The target was a Cys/Met metabolism PLP-dependent enzyme from Collinsella, possibly a single domain of it: MTALEHYANRLHARAVRVCEAASSLEALRKVGILREGTVVGVFVNGEVPEICKPAFSLVGEPPLFFLEDAVHGEHLRVPDMRSLAAAAHEAHASLVLDISSLTSFGCDPLDAGASVCVERLRAGVYAVCVARSGKRGRVFDSYAEQAFRSLVPEGDISPACRDALEHVCSSSYQQSLQKRFDFARAFAEYAAANPLIDSCWYPGLASHPDHAAAASLLRHGFGSLVSIGLSGESSSLRVFQLLGGTEAEQLHLLGGTTVTLIKGESGSYLLFNMGEGNVFELIDQVDNALRKV

The starting design was a 78-residue minibinder: MRISRRRFRRRDRDIDIIIAEDGGDLFVGKQVSDDNRWRFTLEPPSSGPRERDLVESEPRDRPPTPAEIEAAIREARA

Folding the sequences together gives this model.
Amino acid sequence: MTALEHYANRLHARAVRVCEAASSLEALRKVGILREGTVVGVFVNGEVPEICKPAFSLVGEPPLFFLEDAVHGEHLRVPDMRSLAAAAHEAHASLVLDISSLTSFGCDPLDAGASVCVERLRAGVYAVCVARSGKRGRVFDSYAEQAFRSLVPEGDISPACRDALEHVCSSSYQQSLQKRFDFARAFAEYAAANPLIDSCWYPGLASHPDHAAAASLLRHGFGSLVSIGLSGESSSLRVFQLLGGTEAEQLHLLGGTTVTLIKGESGSYLLFNMGEGNVFELIDQVDNALRKV
Amino acid sequence: MRISRRRFRRRDRDIDIIIAEDGGDLFVGKQVSDDNRWRFTLEPPSSGPRERDLVESEPRDRPPTPAEIEAAIREARA
Repeated sequence: MTALEHYANRLHARAVRVCEAASSLEALRKVGILREGTVVGVFVNGEVPEICKPAFSLVGEPPLFFLEDAVHGEHLRVPDMRSLAAAAHEAHASLVLDISSLTSFGCDPLDAGASVCVERLRAGVYAVCVARSGKRGRVFDSYAEQAFRSLVPEGDISPACRDALEHVCSSSYQQSLQKRFDFARAFAEYAAANPLIDSCWYPGLASHPDHAAAASLLRHGFGSLVSIGLSGESSSLRVFQLLGGTEAEQLHLLGGTTVTLIKGESGSYLLFNMGEGNVFELIDQVDNALRKV
Repeated sequence: MRISRRRFRRRDRDIDIIIAEDGGDLFVGKQVSDDNRWRFTLEPPSSGPRERDLVESEPRDRPPTPAEIEAAIREARA
């Protein structure tokens, strides 16, 4: 079984293409999903905007709906994918999901109802996957299926793309992700309990508004991202600097954890992407920084 | 087995967060004090869609000892 076949089986995909690309959108164009004239829409409050519905009905090709990440924003929201897939289907459109931040290990987007998913396997290399016809009930994207019919589904892939596939399919990669997901849960529970932290957002917390949707979509945990906010006007910046960060740059901590200072709706917040290093030491570092603010 | 416990006072109650590692597995538990008593809950990690196993102790006048935490982890594994 090739790495491509293994990857396709993990996602229950009918077809997979891997290409070198600078972004998810470029990858979708290179594999033929985004052709000239394709409309890329967005959902508003989980619905197709009323103004877009006549355009979808009048065009012979359905629009392509694009949702950036399955977990996104300051609050790490996880949309109800089955509801979005149903809404796209009623609008004669397809749901495309970017799972780069969750990975193919951390979620099953095609089983959840997406017609197409895209994952960044590494910098400059993307996989695009198409759902199997009829396997997911009525959630089926004839546009995406037709695009992939004209392409050789298992043609030769470049050495860079093959290496990326073999890496993300390896047991060591999956073991690393499992540690990172477990550490994110531990860090999030610590952060939610710490009164020096004003808010903690993590889909695995029972208090998270999308916890139920996340539990049905995500696998092996709730991802590696944790978002925290502090109450003081400059507190997030001060903590970021105490951890060794420089404004406008991503901070890399021991053990592979990264921290990004991001401007949010009511002030800056810290986005942690948990590494596989010792979570006890990470918590000590963060706790020490918090006490100094 | 390695166990780390941190106690926080949030509003008018104490909350213990317990992080433990045993055999490569990571466990997260919480103890919440009500009316100056202690309750210990431990939620083991899950490797898939969440099926919660919650172990809750009887109310207590003192925080759990390391041995009591170890016993709760072993019970959660069973």

The site was a largely helical surface of the target. Phe183, Ala186, Tyr190, Ala193 and Phe280 formed a nonpolar patch, bordered by the charged Asp182, Arg185, Glu189, Asp284 and Asp287 and by loops around Pro195 and His220. The binder lay across it with four strands and the loop following them. All structures and binding effects described here were computed, and none was measured.

The first mutant, Q31A, ranked far higher than the starting design. Neither glutamine nor alanine at this position in the binder's third strand made steady contact with the target. The binder's Arg10 gained a hydrogen bond to the backbone of target Asp198, but the contacts did not explain how a change at position 31 brought so large a gain. This mutant became the parent sequence.

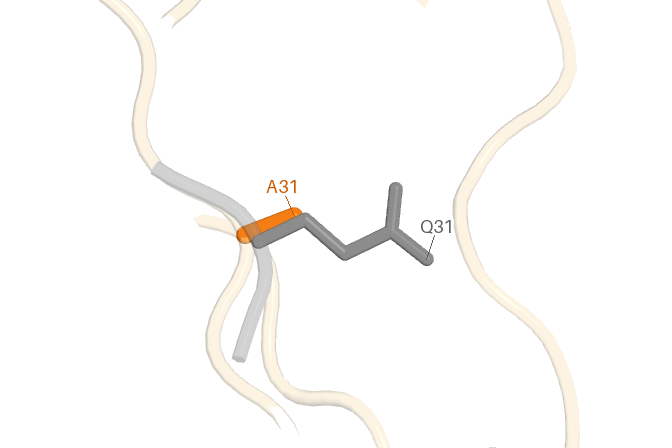
Q31A, with the old side chain in gray and the new one in orange; target residues, blue in these close-ups, are too distant to appear here. In every panel, a dashed line is a polar contact in that particular model; a bond that most other predictions lack is treated as absent in the text.

R2K and E43W together had a positive predicted effect. On the first strand, Lys2 rested against target Phe280 as arginine had. On the fourth, Glu43 had formed a salt bridge with target Arg185, whereas Trp43 packed against both Arg185 and Glu189. A broad, neutral ring can cover the aliphatic parts of such side chains whatever their charge. Binder Ile15 also gained contact with target Ala193. Neither change could be credited separately, and both joined Q31A in the parent sequence.

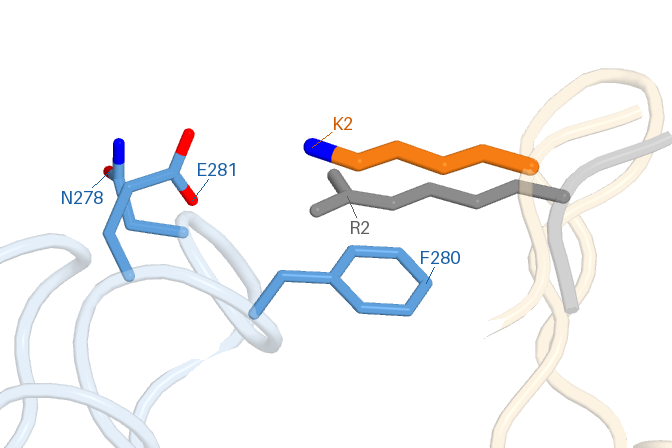
R2K beside target Asn278, Phe280 and Glu281.

Combining R6Y with S46T gave a mutant that ranked lower than the parent sequence. Tyr6, on the first strand, touched target Tyr190, Ile283 and Asp287 but replaced arginine's salt bridge to Asp284 with a hydrogen bond. In the loop, Thr46 kept the backbone hydrogen bond to target Asp182 and lost serine's contact with Gln178. Binder Arg10 also lost its hold on Pro195, Ile197 and Asp198. Both changes were dropped.

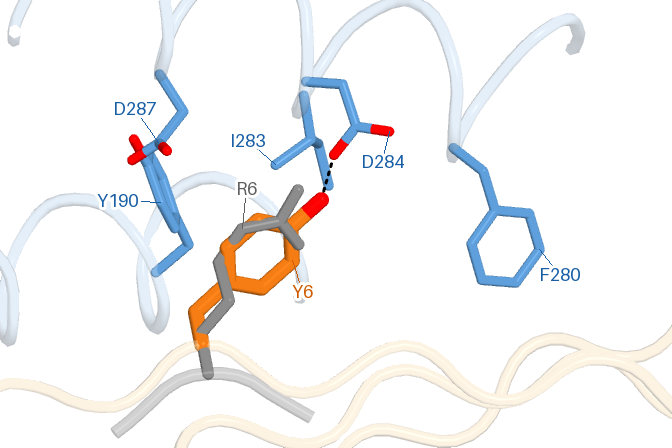
R6Y among target Tyr190, Phe280, Ile283, Asp284 and Asp287.

For L26V with W43E, the predicted effect was negative. Leu26, on the third strand, had reached target Asp182, Phe183 and Val279, and the shorter valine missed Val279. Glu43 recovered its salt bridge to Arg185 but placed a negative charge near target Glu189. Lost packing, repulsion or both may have been responsible, and the parent sequence stood.

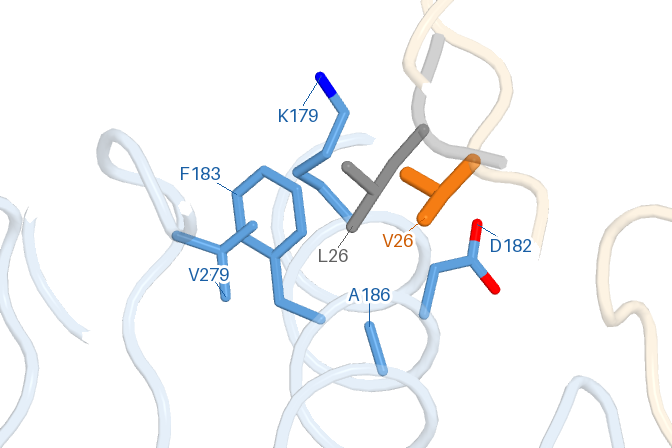
L26V with target Lys179, Asp182, Phe183, Ala186 and Val279.

The mutant carrying R9N and E21L ranked far lower and was discarded. It could not be placed on the target with confidence, so there were no new contacts to read. In the parent sequence, Arg9 on the first strand had only grazed target Pro195, while Glu21 on the second had lain against Phe280.

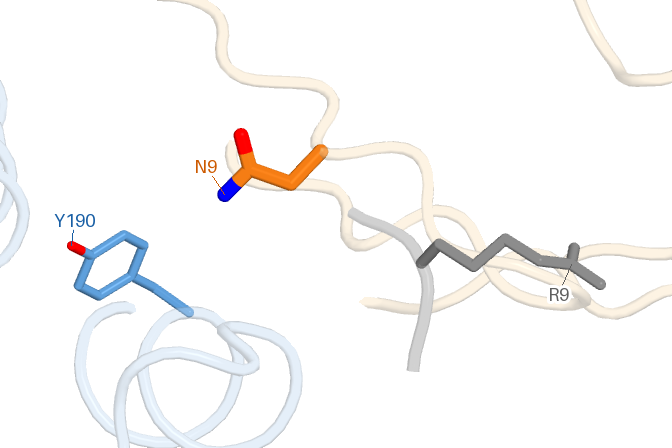
R9N near target Tyr190, with the mutant laid onto the parent sequence's pose.

P45V had a negative predicted effect and was not kept. The loop proline had hardly reached target Asp182, whereas valine packed against Asp182 and Arg185 and made a backbone hydrogen bond to Arg185. However, binder Arg10 lost its bonds to Ile197 and Asp198, and Ile15 left Ala193. Tightening one edge of the interface may have loosened another.

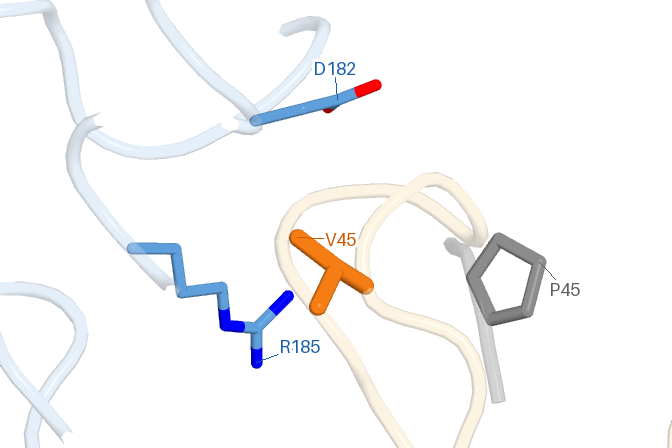
P45V beside target Asp182 and Arg185, with the old binder laid onto the new pose.

With G24Y, the design ranked lower, leaving the parent sequence in place. Gly24, in the loop between the second and third strands, had brushed target Lys179, and tyrosine found no steady partner. The binder shifted: Lys2 left target Phe280, Arg6 moved from Tyr190 to Phe280, and Phe8 left Ala193 and met Ile283 and Asp284. The turn may have relied on glycine's small size or backbone freedom.

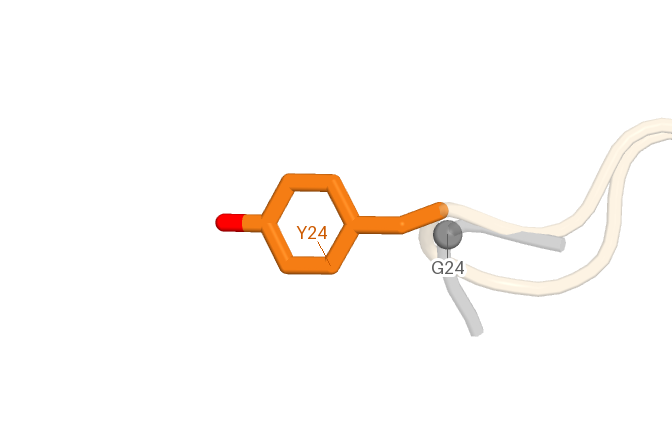
G24Y, with the old binder laid onto the new pose and no target residue near enough to draw.

Pairing R9N with S46T had a strongly negative predicted effect, and neither was retained. Asn9 only skimmed target Arg291. Thr46 lacked serine's contacts with Gln178 and Asp182 and merely brushed His220. Both mutants containing R9N had now fallen steeply, which cast suspicion on it, although it was never tested alone.

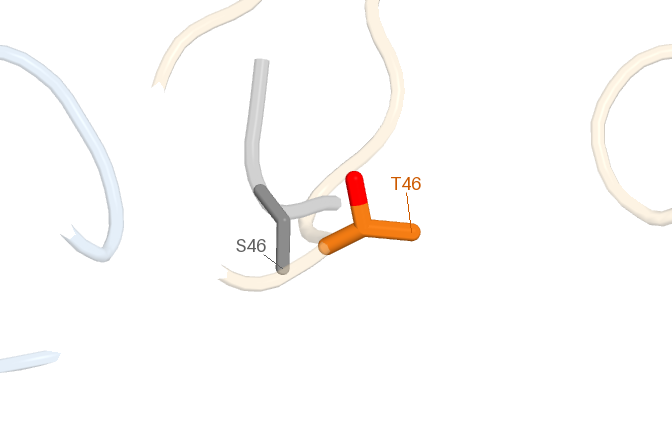
S46T, with the old binder laid onto the new pose and no target residue within drawing range.

R6Y on its own ranked lower and was set aside. Tyrosine kept the contact with target Tyr190 and added Ile283, but again offered Asp284 a hydrogen bond in place of a salt bridge. Binder Arg10 lost its bond to Asp198, and Trp43 came away from Glu189. The inference was that a positive charge suited this acidic edge better than extra ring surface.

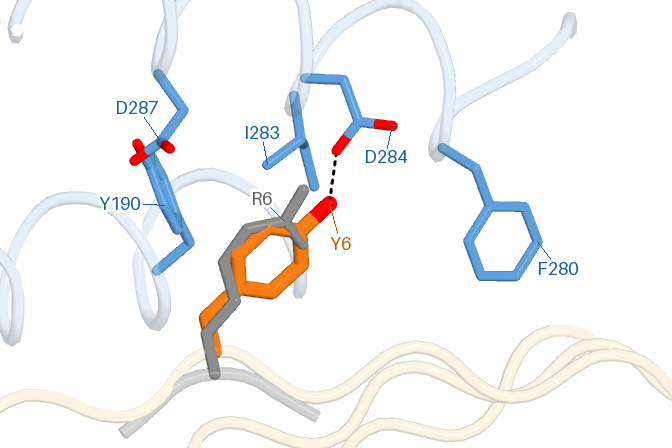
R6Y with target Tyr190, Phe280, Ile283, Asp284 and Asp287.

The predicted effect of G24W with G48R was strongly negative, and both were rejected. No reliable pose emerged. The two loop glycines had sat lightly against the target, Gly24 by Lys179 and Gly48 by His220, Gly221 and Phe222. Large side chains could have crowded these spots or distorted the loops, and arginine would have brought a like charge toward target Arg219.

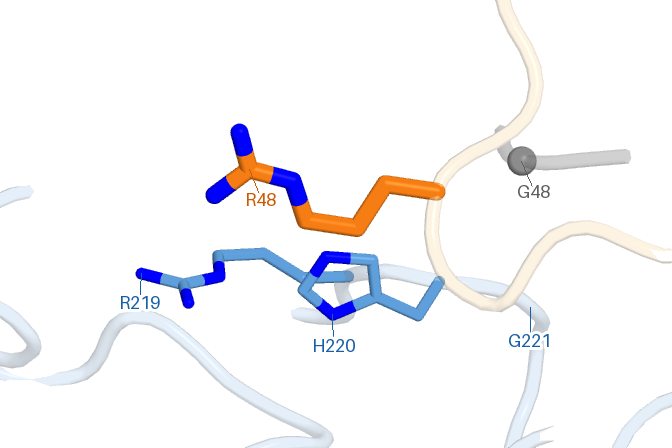
G48R near target Arg219, His220 and Gly221, with the mutant laid onto the parent sequence's pose.

S4P ranked below the parent sequence and was not carried forward. Proline touched target Phe280 as serine had, but the binder slid much as it did with G24Y, losing the contacts of Lys2 with Phe280, Arg6 with Tyr190 and Phe8 with Ala193. Proline lacks a backbone NH and probably disturbed the first strand.

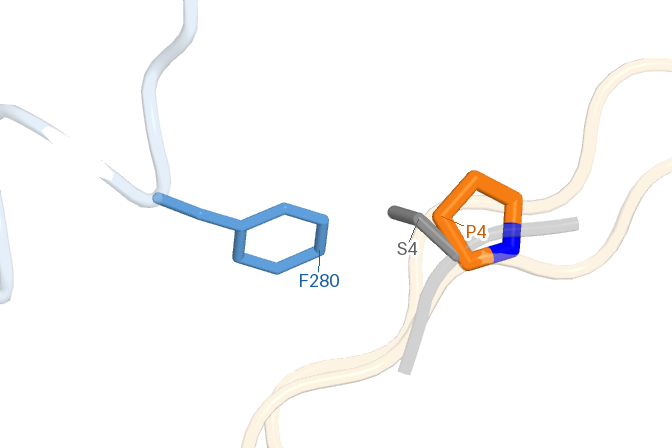
S4P against target Phe280, with the old binder laid onto the new pose.

Together, F8L and E21L ranked far lower and were abandoned. The mutant had no dependable pose. Phe8, on the first strand, had spanned target Tyr190, Ala193, Asn194 and Pro195, a surface that leucine might cover less well. Yet E21L had also appeared in an earlier mutant that could not be placed, so the loss could not be assigned to F8L.

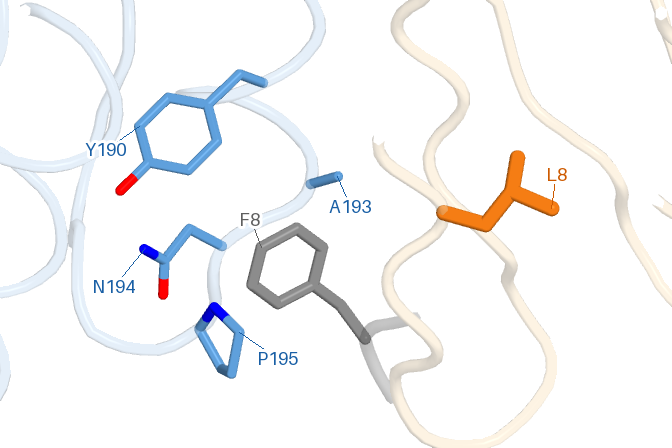
F8L near target Tyr190, Ala193, Asn194 and Pro195, with the mutant laid onto the parent sequence's pose.

For R6K with F8M, the predicted effect was about neutral, and the parent sequence was retained. In a shifted pose, Lys6 kept the salt bridge to target Asp284 and rested on Phe280, while Met8 lay against Tyr190, Ile283 and Asp287. Binder Lys2 left Phe280, and Arg10 gave up bonds to Ala192 and Asn194 while gaining a salt bridge to Asp287, close to the like-charged Arg291. Gains and losses apparently balanced.

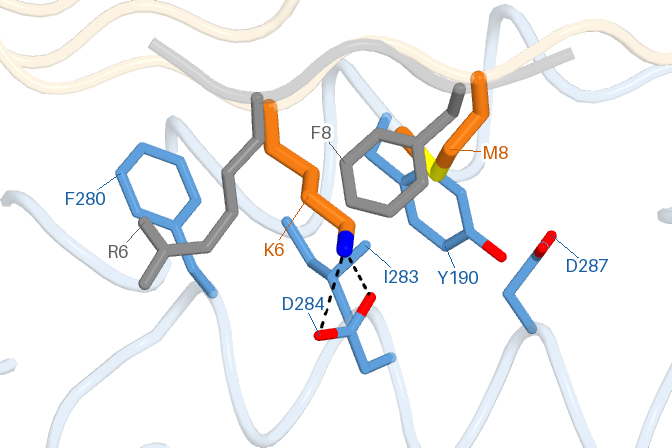
R6K and F8M among target Tyr190, Phe280, Ile283, Asp284 and Asp287, with the old binder laid onto the new pose.

L26F ranked far lower and was discarded. Leucine had fitted against target Asp182, Phe183 and Val279, but phenylalanine touched only Lys179. The binder shifted, again pulling Arg6 off Tyr190 and Phe8 off Ala193. The rigid ring was probably too bulky for the space leucine had filled.

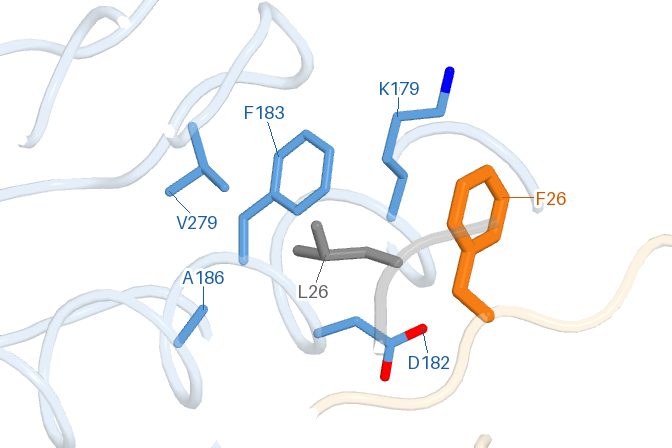
L26F with target Lys179, Asp182, Phe183, Ala186 and Val279.

A negative predicted effect followed S4V, so serine stayed. Valine also packed against target Phe280, while binder Arg6 gained a salt bridge to Asp287 and lost Tyr190. Valine normally suits both strands and aromatic neighbors, and these small contact differences did not clearly explain the drop.

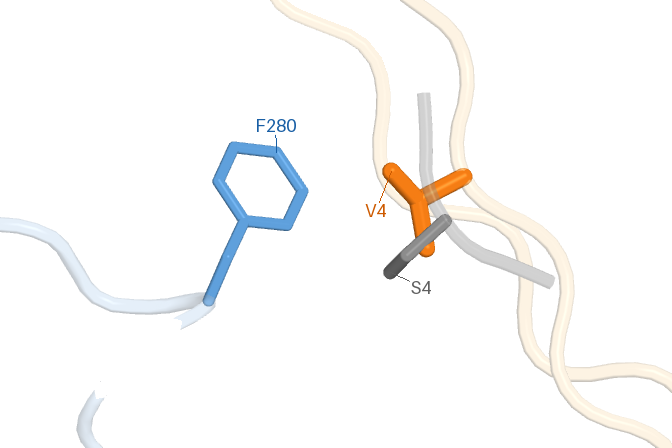
S4V against target Phe280.

I19P ranked lower and was not adopted. Ile19, on the second strand, had bridged target Ala186 and Phe280, whereas proline reached only Phe280. Binder Arg6 gained contacts with Ile283 and Asp287, but these apparently did not make up for the lost packing and a likely disruption of strand pairing.

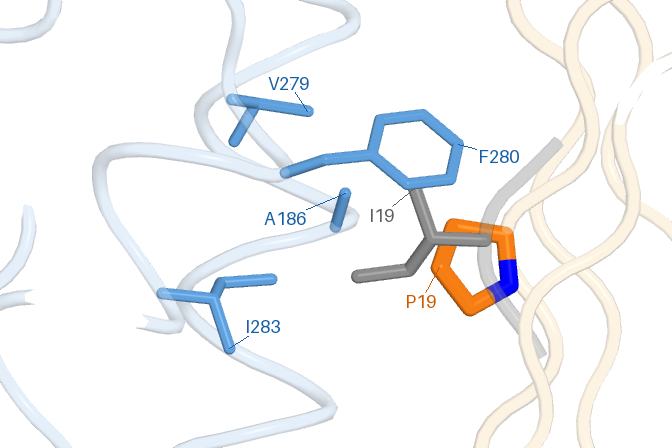
I19P with target Ala186, Val279, Phe280 and Ile283.

The best design overall carried Q31A, R2K and E43W. It ranked far higher than the start, and its interface was predicted with confidence: MKISRRRFRRRDRDIDIIIAEDGGDLFVGKAVSDDNRWRFTLWPPSSGPRERDLVESEPRDRPPTPAEIEAAIREARA

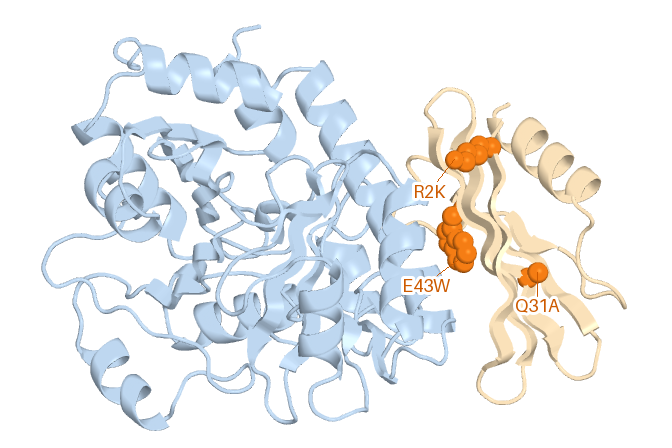
The final complex, with the target in pale blue, the binder in pale orange and the side chains that differ from the start as orange spheres.

For this target, the predictions favored a binder whose strands covered the nonpolar patch with well-fitted side chains. Binder Ile15, Ile17, Ile19 and Val28 lay over target Ala186, Glu189, Tyr190 and Ala193, and leucine was the preferred size at position 26, against Phe183 and Val279. Phe8 covered Tyr190 through Pro195, although methionine was tolerated alongside Lys6. Target Phe280 was surrounded by Lys2, Ser4, Ile19 and Glu21, with serine preferred over valine or proline at position 4.

At the rim, the predictions favored a positive side chain at position 6 for target Asp284, and Arg10 bonding to the backbone between Ala192 and Asp198. Lys30 paired with Glu189, Trp43 covered Arg185 and Glu189, and Ser46 met Gln178 and Asp182. Away from the contacts, alanine was preferred to glutamine at position 31. The predictions disfavored proline at strand positions 4 and 19, bulky replacements for Gly24 or Leu26, and loss of Pro45. R9N, E21L, S46T, F8L and G48R also warranted caution, though each was seen only in combination.